# A helical minibinder on a papain-family peptidase

The surface covered by the binder belongs to a peptidase C1A (papain C-terminal domain) protein from rosids. It runs from a helix near the start of the target chain across several strands and loops, mixing hydrophobic side chains with polar groups. The binder is a 71-residue miniprotein with two helices and an N-terminal loop. All structures and binding effects described here were computed, not measured.

Target sequence: SNTQSSDYLAATISGYETIPSNDEEALLKAVSQQPVSTVIDGSGYVFKYYSGGVFDGECGTEMSHAVAIVGYGINEEGTKYWLVKNSWGESWGENGYMRIKRDVDAPEGMCGLARLAFYPLA

Starting binder: MVVYGERKIKRQLKGLREMRATIRGMIKEIDDSDDPDDPDSSEEKSILEEMLEVLDDMEEDLEKQLKAAEQ

A model of the two together, with the target as the first chain:
Amino acid sequence: SNTQSSDYLAATISGYETIPSNDEEALLKAVSQQPVSTVIDGSGYVFKYYSGGVFDGECGTEMSHAVAIVGYGINEEGTKYWLVKNSWGESWGENGYMRIKRDVDAPEGMCGLARLAFYPLA
Amino acid sequence: MVVYGERKIKRQLKGLREMRATIRGMIKEIDDSDDPDDPDSSEEKSILEEMLEVLDDMEEDLEKQLKAAEQ
Repeated sequence: SNTQSSDYLAATISGYETIPSNDEEALLKAVSQQPVSTVIDGSGYVFKYYSGGVFDGECGTEMSHAVAIVGYGINEEGTKYWLVKNSWGESWGENGYMRIKRDVDAPEGMCGLARLAFYPLA
Repeated sequence: MVVYGERKIKRQLKGLREMRATIRGMIKEIDDSDDPDDPDSSEEKSILEEMLEVLDDMEEDLEKQLKAAEQ
């Protein structure tokens, strides 16, 4: 059922374009053109208590929490990141935003953010 | 944060509205189903409701950008 639910969401949402799964390069190209919706593993305590910096803590790849990727960059130490908008209010993270490590070894991306990403059709 | 041009923002806002309508339709299908309180249906609905919150936040950010671009 969970497998069917994930497939149902991916197959039946109209008005959007999906980004090739597990491909942070394709994701970067999409984010450079528009905000991108994605589903991440937001279930871990390290994620829930994130307060700042570029997140590279423990998280899985369970698709359990929807967020928006609204940008990307490189910090002063050369660490690449995605800029993520969360829906947990301005007191979480960096004024409601999160910088999460980009171009990691795992193809799913940090917290699985590259597994199921999509954006509204132009 | 990536800043978009005015025409692109308007197209993105239209797309967001269509995506929101589709997601609301999916939630309504769950609500109208034979067993809307089934654990799998409840989990799907929760994820869909989170997507609506994300789309609302994205729309707000794009509208602010649009107003700034119009001066």

Initially, binder Met19 and Met26 in helix 1 lay against target Tyr16, Pro120, Leu9 and Ile13. In helix 2, binder Met51, Val54 and Met58 covered target Pro35, Ala66 to Ala68 and Phe118, while binder Glu50 and Asp61 supplied hydrogen bonds. Every mutation below was made in the binder.

## 1. Positions 16, 29 and 57

The first trial put glutamine in place of Leu16, alanine in place of Glu29 and asparagine in place of Asp57. The takeaway was that predicted binding held steady. Asp57 had only grazed target Lys85, whereas asparagine packed against it and made a backbone hydrogen bond. The helix 1 positions contributed little contact, and the starting design was retained.

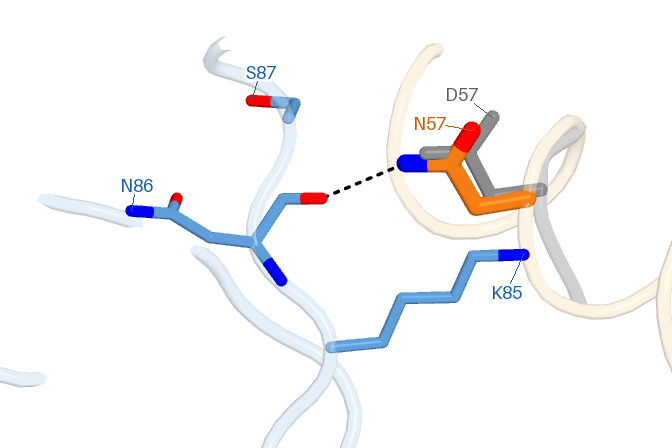
Asparagine in place of Asp57 near target Lys85, Asn86 and Ser87, with the old side chain gray, the new one orange and target residues blue. In every panel, a dashed line is a polar contact in that particular model; only those that persist from model to model count as bonds in the text.

## 2. Positions 44 and 51

With arginine in place of Glu44 and isoleucine in place of Met51, the modelled bond with the target was weaker than in the best design so far. The variant could not be placed reliably and was dropped. Met51 had rested on target Ala66 and Phe118, which a shorter, branched side chain may reach less well, although neither mutation was isolated.

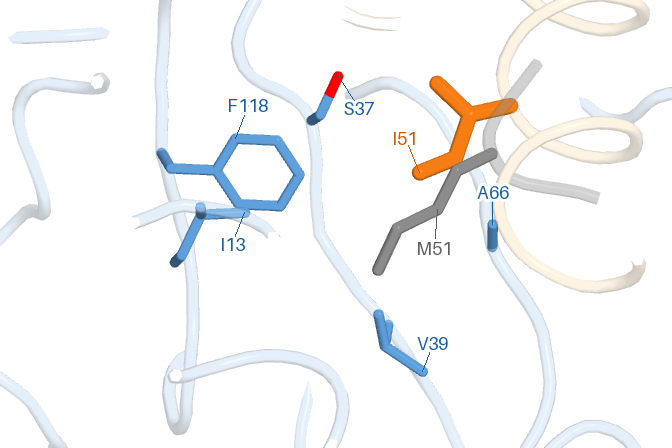
Isoleucine in place of Met51, with target Ala66 and Phe118.

## 3. Positions 4 and 48

The variant with methionine in place of both Tyr4 and Leu48 showed unchanged predicted binding. Loop position 4 lost its light touch on target Val31, and position 48 loosened against target Leu9. Those contacts apparently mattered little, and neither mutation was kept.

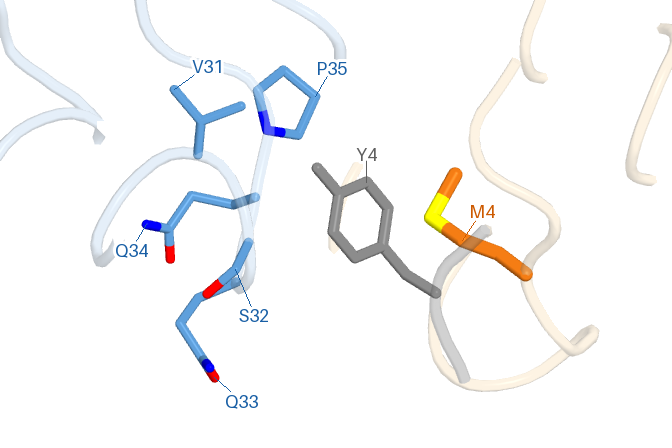
Methionine in place of Tyr4, with target Val31 to Pro35.

## 4. Positions 16, 43 and 44

For arginine in place of Leu16, phenylalanine in place of Glu43 and proline in place of Glu44, the computed result was level binding. The binder shifted, its Arg16 hydrogen-bonding to the backbone of target Pro35 and its Phe43 meeting target Leu116. The added contacts brought no net gain, and the variant was set aside.

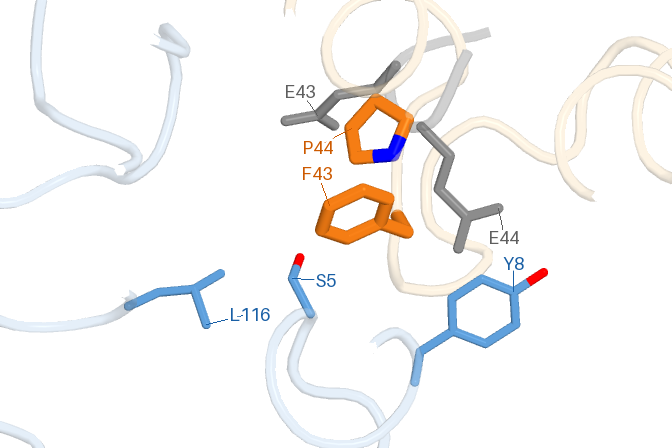
Phenylalanine and proline in place of Glu43 and Glu44 near target Ser5, Tyr8 and Leu116, with the old binder laid onto the new pose.

## 5. Positions 29, 48 and 62

With lysine in place of Glu29, methionine in place of Leu48 and tyrosine in place of Leu62, the predicted bond was about as strong as before. Tyrosine found new packing on target Pro35, methionine only skimmed target Leu9, and position 29 remained out of contact. None was adopted.

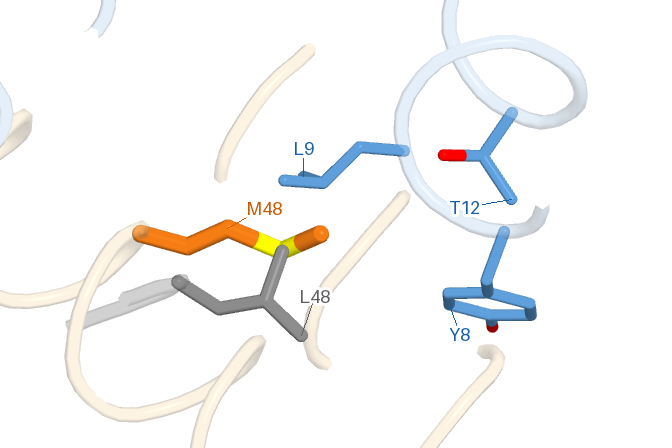
Methionine in place of Leu48, with target Tyr8, Leu9 and Thr12.

## 6. Positions 16, 44 and 62

The variant with phenylalanine in place of both Leu16 and Leu62, and lysine in place of Glu44, showed reduced predicted binding and was discarded. Its position on the target was uncertain. None of the original residues had held a steady contact, so the contacts left the loss unexplained.

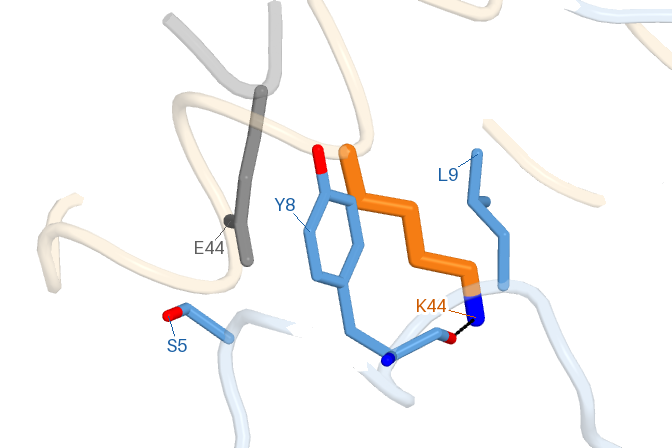
Lysine in place of Glu44, with target Ser5, Tyr8 and Leu9.

## 7. Positions 16, 50 and 53

Histidine in place of Leu16, aspartate in place of Glu50 and alanine in place of Glu53 left predicted binding about the same. Glu50 had hydrogen-bonded to target His65 and the Ala66 backbone. No dependable arrangement emerged to show whether the shorter acid could do likewise, and the starting design stayed.

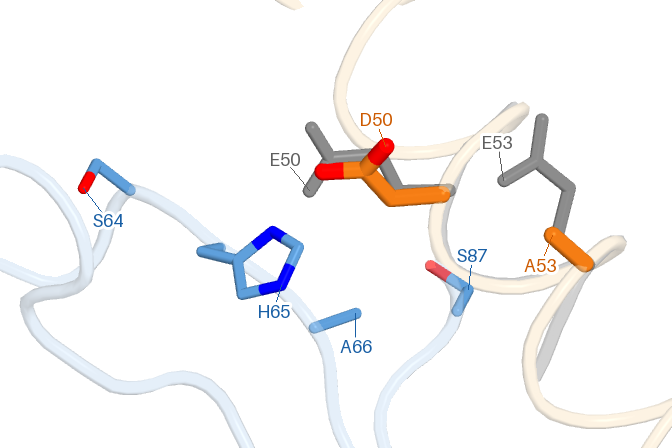
Aspartate and alanine in place of Glu50 and Glu53, with target His65, Ala66 and Ser87.

## 8. Positions 19, 40 and 50

With phenylalanine in place of Met19, asparagine in place of Asp40 and tyrosine in place of Glu50, the computed bond was weaker. Again the placement was unreliable. Rigid rings may have fitted poorly where flexible side chains had met target Tyr16, Pro120 and His65. All were dropped.

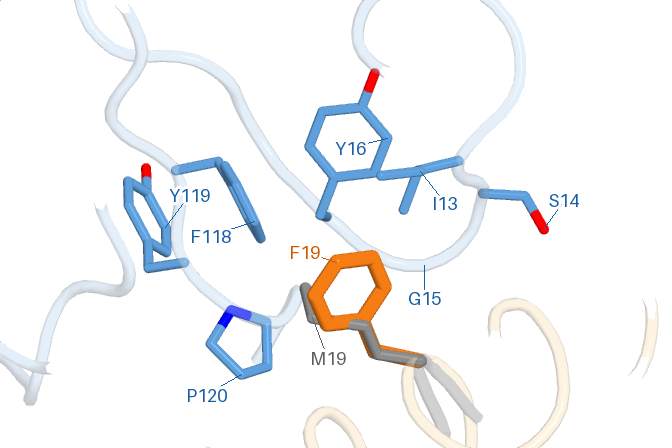
Phenylalanine in place of Met19 near target Tyr16, Phe118 and Pro120, with the variant laid onto the earlier pose.

## 9. Positions 22, 47 and 57

The variant with glutamate in place of Thr22, leucine in place of Ile47 and serine in place of Asp57 showed improved predicted binding. All three positions had been marginal. Now binder Glu22 reached target Tyr16, binder Leu47 packed on target Val39 and His65, and binder Ser57 hydrogen-bonded to target Lys85. The credit could not be divided, and all were carried forward.

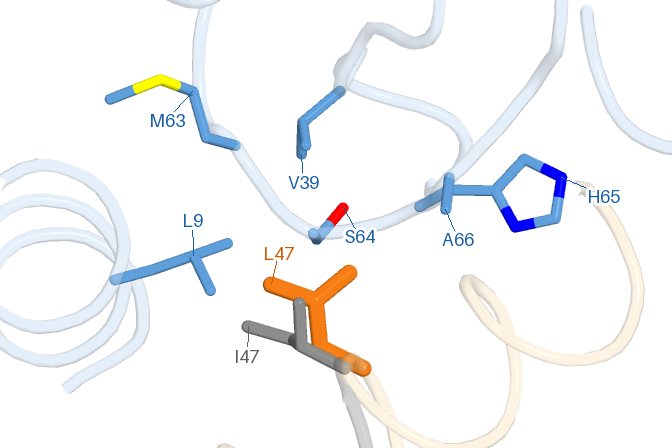
Leucine in place of Ile47, with target Leu9, Val39 and His65.

## 10. Position 54

For serine in place of Val54, the takeaway was better predicted binding. Valine had packed on target Ala66, Val67 and Ala68. Serine kept the first two and hydrogen-bonded to target Ser37, suggesting that this hydrophobic-looking site rewarded a small polar group. Elsewhere, binder Glu22 gained hydrogen bonds to target Ser14, while binder Ser57 lost its bond to target Lys85. This became the best design so far.

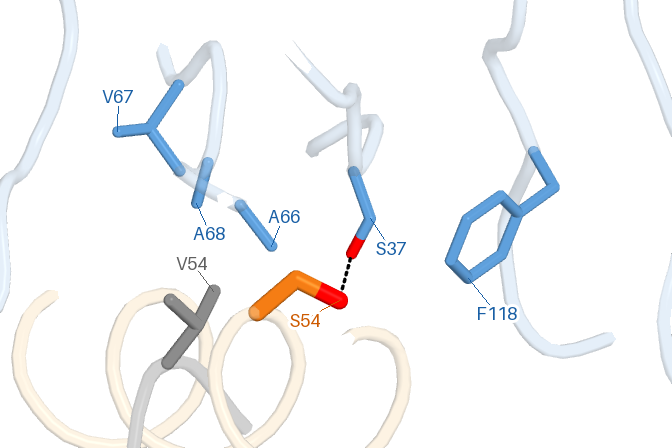
Serine in place of Val54, with target Ser37, Ala66, Val67 and Ala68.

## 11. Position 11

With lysine in place of Arg11, the modelled bond was as strong as in the best design so far. Both basic side chains merely brushed target Ala122, and arginine remained.

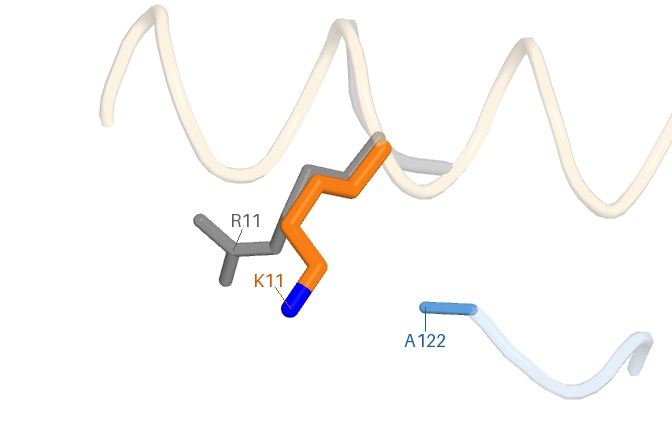
Lysine in place of Arg11, with target Ala122.

## 12. Positions 8 and 50

The variant with leucine in place of Lys8 and methionine in place of Glu50 showed unchanged predicted binding. Hydrogen bonds to the backbone of target Gln33 and Ala66 disappeared, while methionine packed on target Ser64, perhaps compensating. Neither mutation was kept.

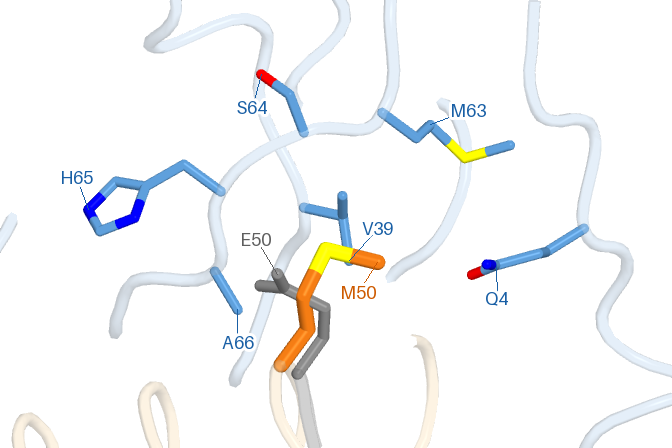
Methionine in place of Glu50, with target Ser64, His65 and Ala66.

## 13. Positions 50, 54 and 55

With aspartate in place of Glu50 and isoleucine in place of both Ser54 and Leu55, predicted binding deteriorated. Aspartate bonded to target His65 but missed the Ala66 backbone. Binder Ile54 packed more widely yet could not hydrogen-bond to target Ser37, and binder positions 55 and 58 lost their packing on target Pro120. Any of these losses may have contributed, and the variant was dropped.

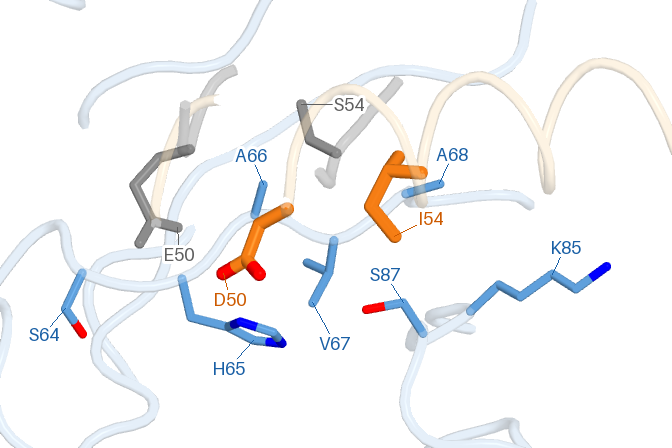
Isoleucine and aspartate in place of Ser54 and Glu50, with target His65 to Ala68.

## 14. Positions 50 and 55

With alanine in place of Glu50 and methionine in place of Leu55, the predicted bond was weaker. Alanine lost both the packing on target His65 and the hydrogen bond to target Ala66, and methionine gave up target Pro120. Reach at 50 or shape at 55 probably mattered, and both original residues stayed.

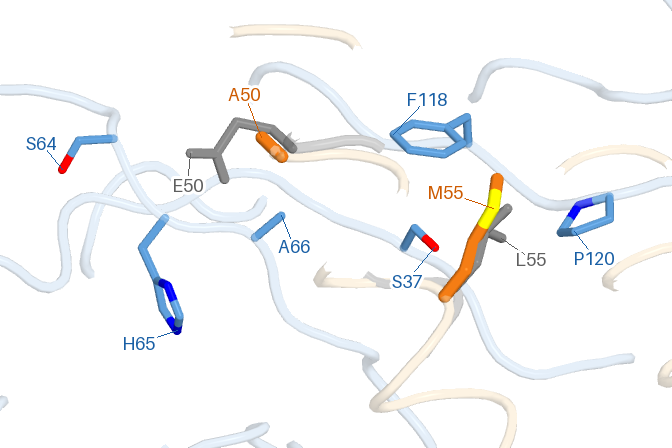
Alanine and methionine in place of Glu50 and Leu55, with target His65, Ala66, Phe118 and Pro120.

## 15. Position 22

The variant with tyrosine in place of Glu22 showed improved predicted binding and was carried forward. Glutamate's hydrogen bonds to target Ser14 gave way to ring packing on target Ser14 and Tyr16. Covering this surface apparently outweighed those bonds and some packing lost by binder Met26 and Met51.

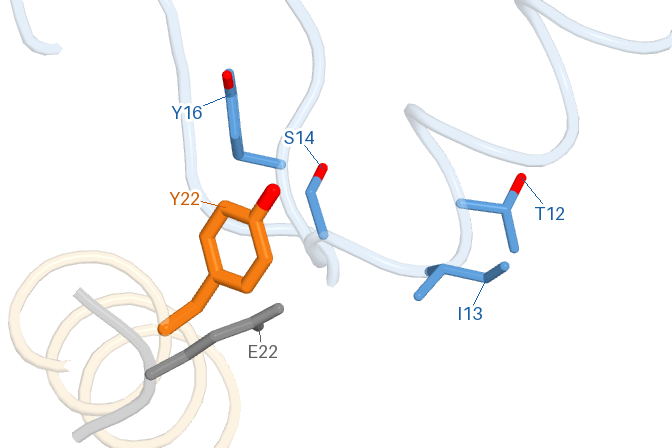
Tyrosine in place of Glu22, with target Ile13, Ser14 and Tyr16.

## 16. Positions 4, 22 and 61

Tryptophan in place of Tyr4, glutamate in place of Tyr22 and valine in place of Asp61 raised predicted binding. Tryptophan kept tyrosine's contacts, adding a hydrogen bond to the target's Ser32 backbone and packing on its Val70. Valine traded a hydrogen bond with target Tyr97 for packing on target Lys85, and glutamate restored the bonds to target Ser14.

The N-terminal loop also settled, binder Val2 pairing backbone to backbone with target Val70. Because tyrosine alone had outperformed glutamate at 22, the gain plausibly came from positions 4 or 61. All three were kept.

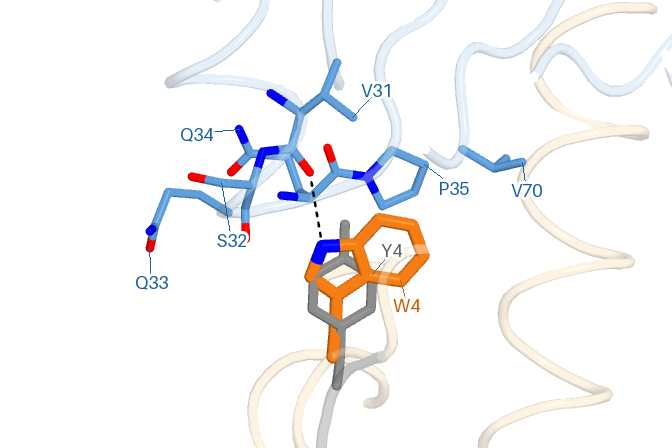
Tryptophan in place of Tyr4, with target Val31 to Pro35 and Val70.

## 17. Positions 12 and 44

With proline in place of Gln12 and arginine in place of Glu44, the computed bond was weaker than in the best design so far. Arginine packed on target Tyr8 as glutamate had. Proline lost glutamine's hold on target Gln33 and Gln34, and binder Trp4 and Lys8 also lost hydrogen bonds nearby. Lacking a backbone NH, proline may have distorted helix 1. The pair was dropped.

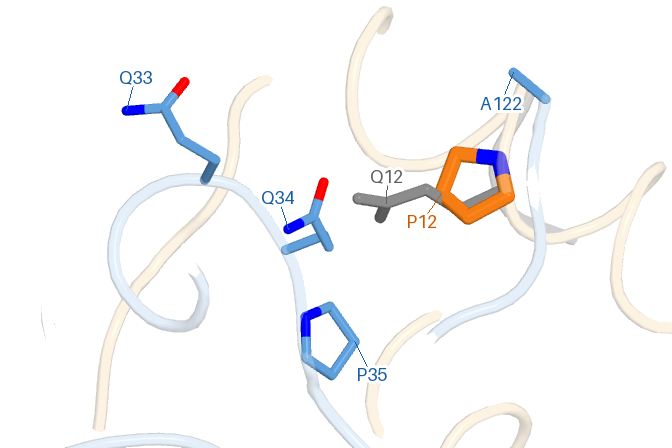
Proline in place of Gln12, with target Gln33, Gln34 and Pro35.

## 18. Positions 19 and 43

The variant with leucine in place of Met19 and serine in place of Glu43 showed improved predicted binding, and both were kept. Leucine retained target Tyr16 and Pro120 while exchanging target Phe118 for Gly15, whose backbone also gained a hydrogen bond from binder Glu22. Position 43 made no steady contact either way, so leucine was the likelier, though unproven, cause.

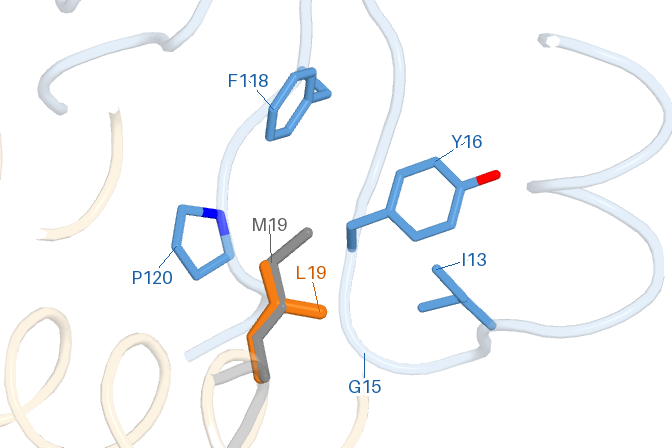
Leucine in place of Met19, with target Gly15, Tyr16, Phe118 and Pro120.

## What the target wants from a binder

The design from trial 18 was the best overall, predicted to bind far better than the start, with a confidently modelled interface.

Final binder: MVVWGERKIKRQLKGLRELRAEIRGMIKEIDDSDDPDDPDSSSEKSLLEEMLESLDSMEEVLEKQLKAAEQ

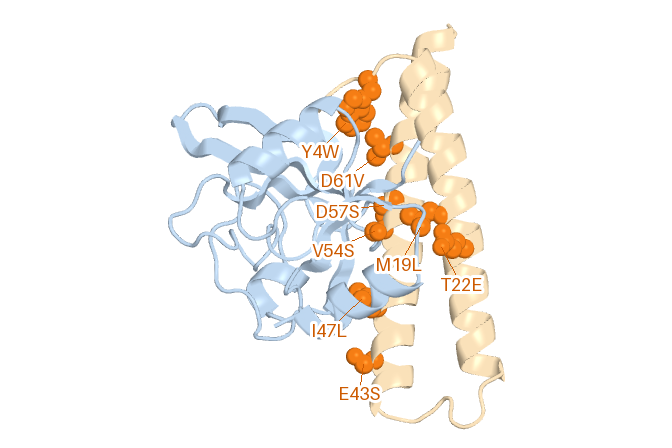
The final complex, with the target pale blue, the binder pale orange and side chains that differ from the start as orange spheres.

The predictions favored a hydrophobic core of binder Leu19, Met26, Leu47, Met51, Leu55 and Met58, stretching from target Leu9 and Ile13 to Phe118, Pro120 and Pro35. At one end they favored tryptophan at 4 against target Val31 to Pro35, supported by polar Lys8 and Gln12, with valine at 61 on target Val70.

The clearest preferences, each isolated by a single mutation, were serine over valine at 54, facing target Ser37, and tyrosine over glutamate at 22, although the final design carried glutamate. Position 50 seemed to suit a long, flexible side chain near target His65, and serine served at 57 beside target Lys85.

The predictions argued against proline at 12, phenylalanine at 19, alanine or tyrosine at 50, isoleucine at 51 or 54, and replacing Leu55. Each appeared only alongside other mutations, so these warnings remained tentative.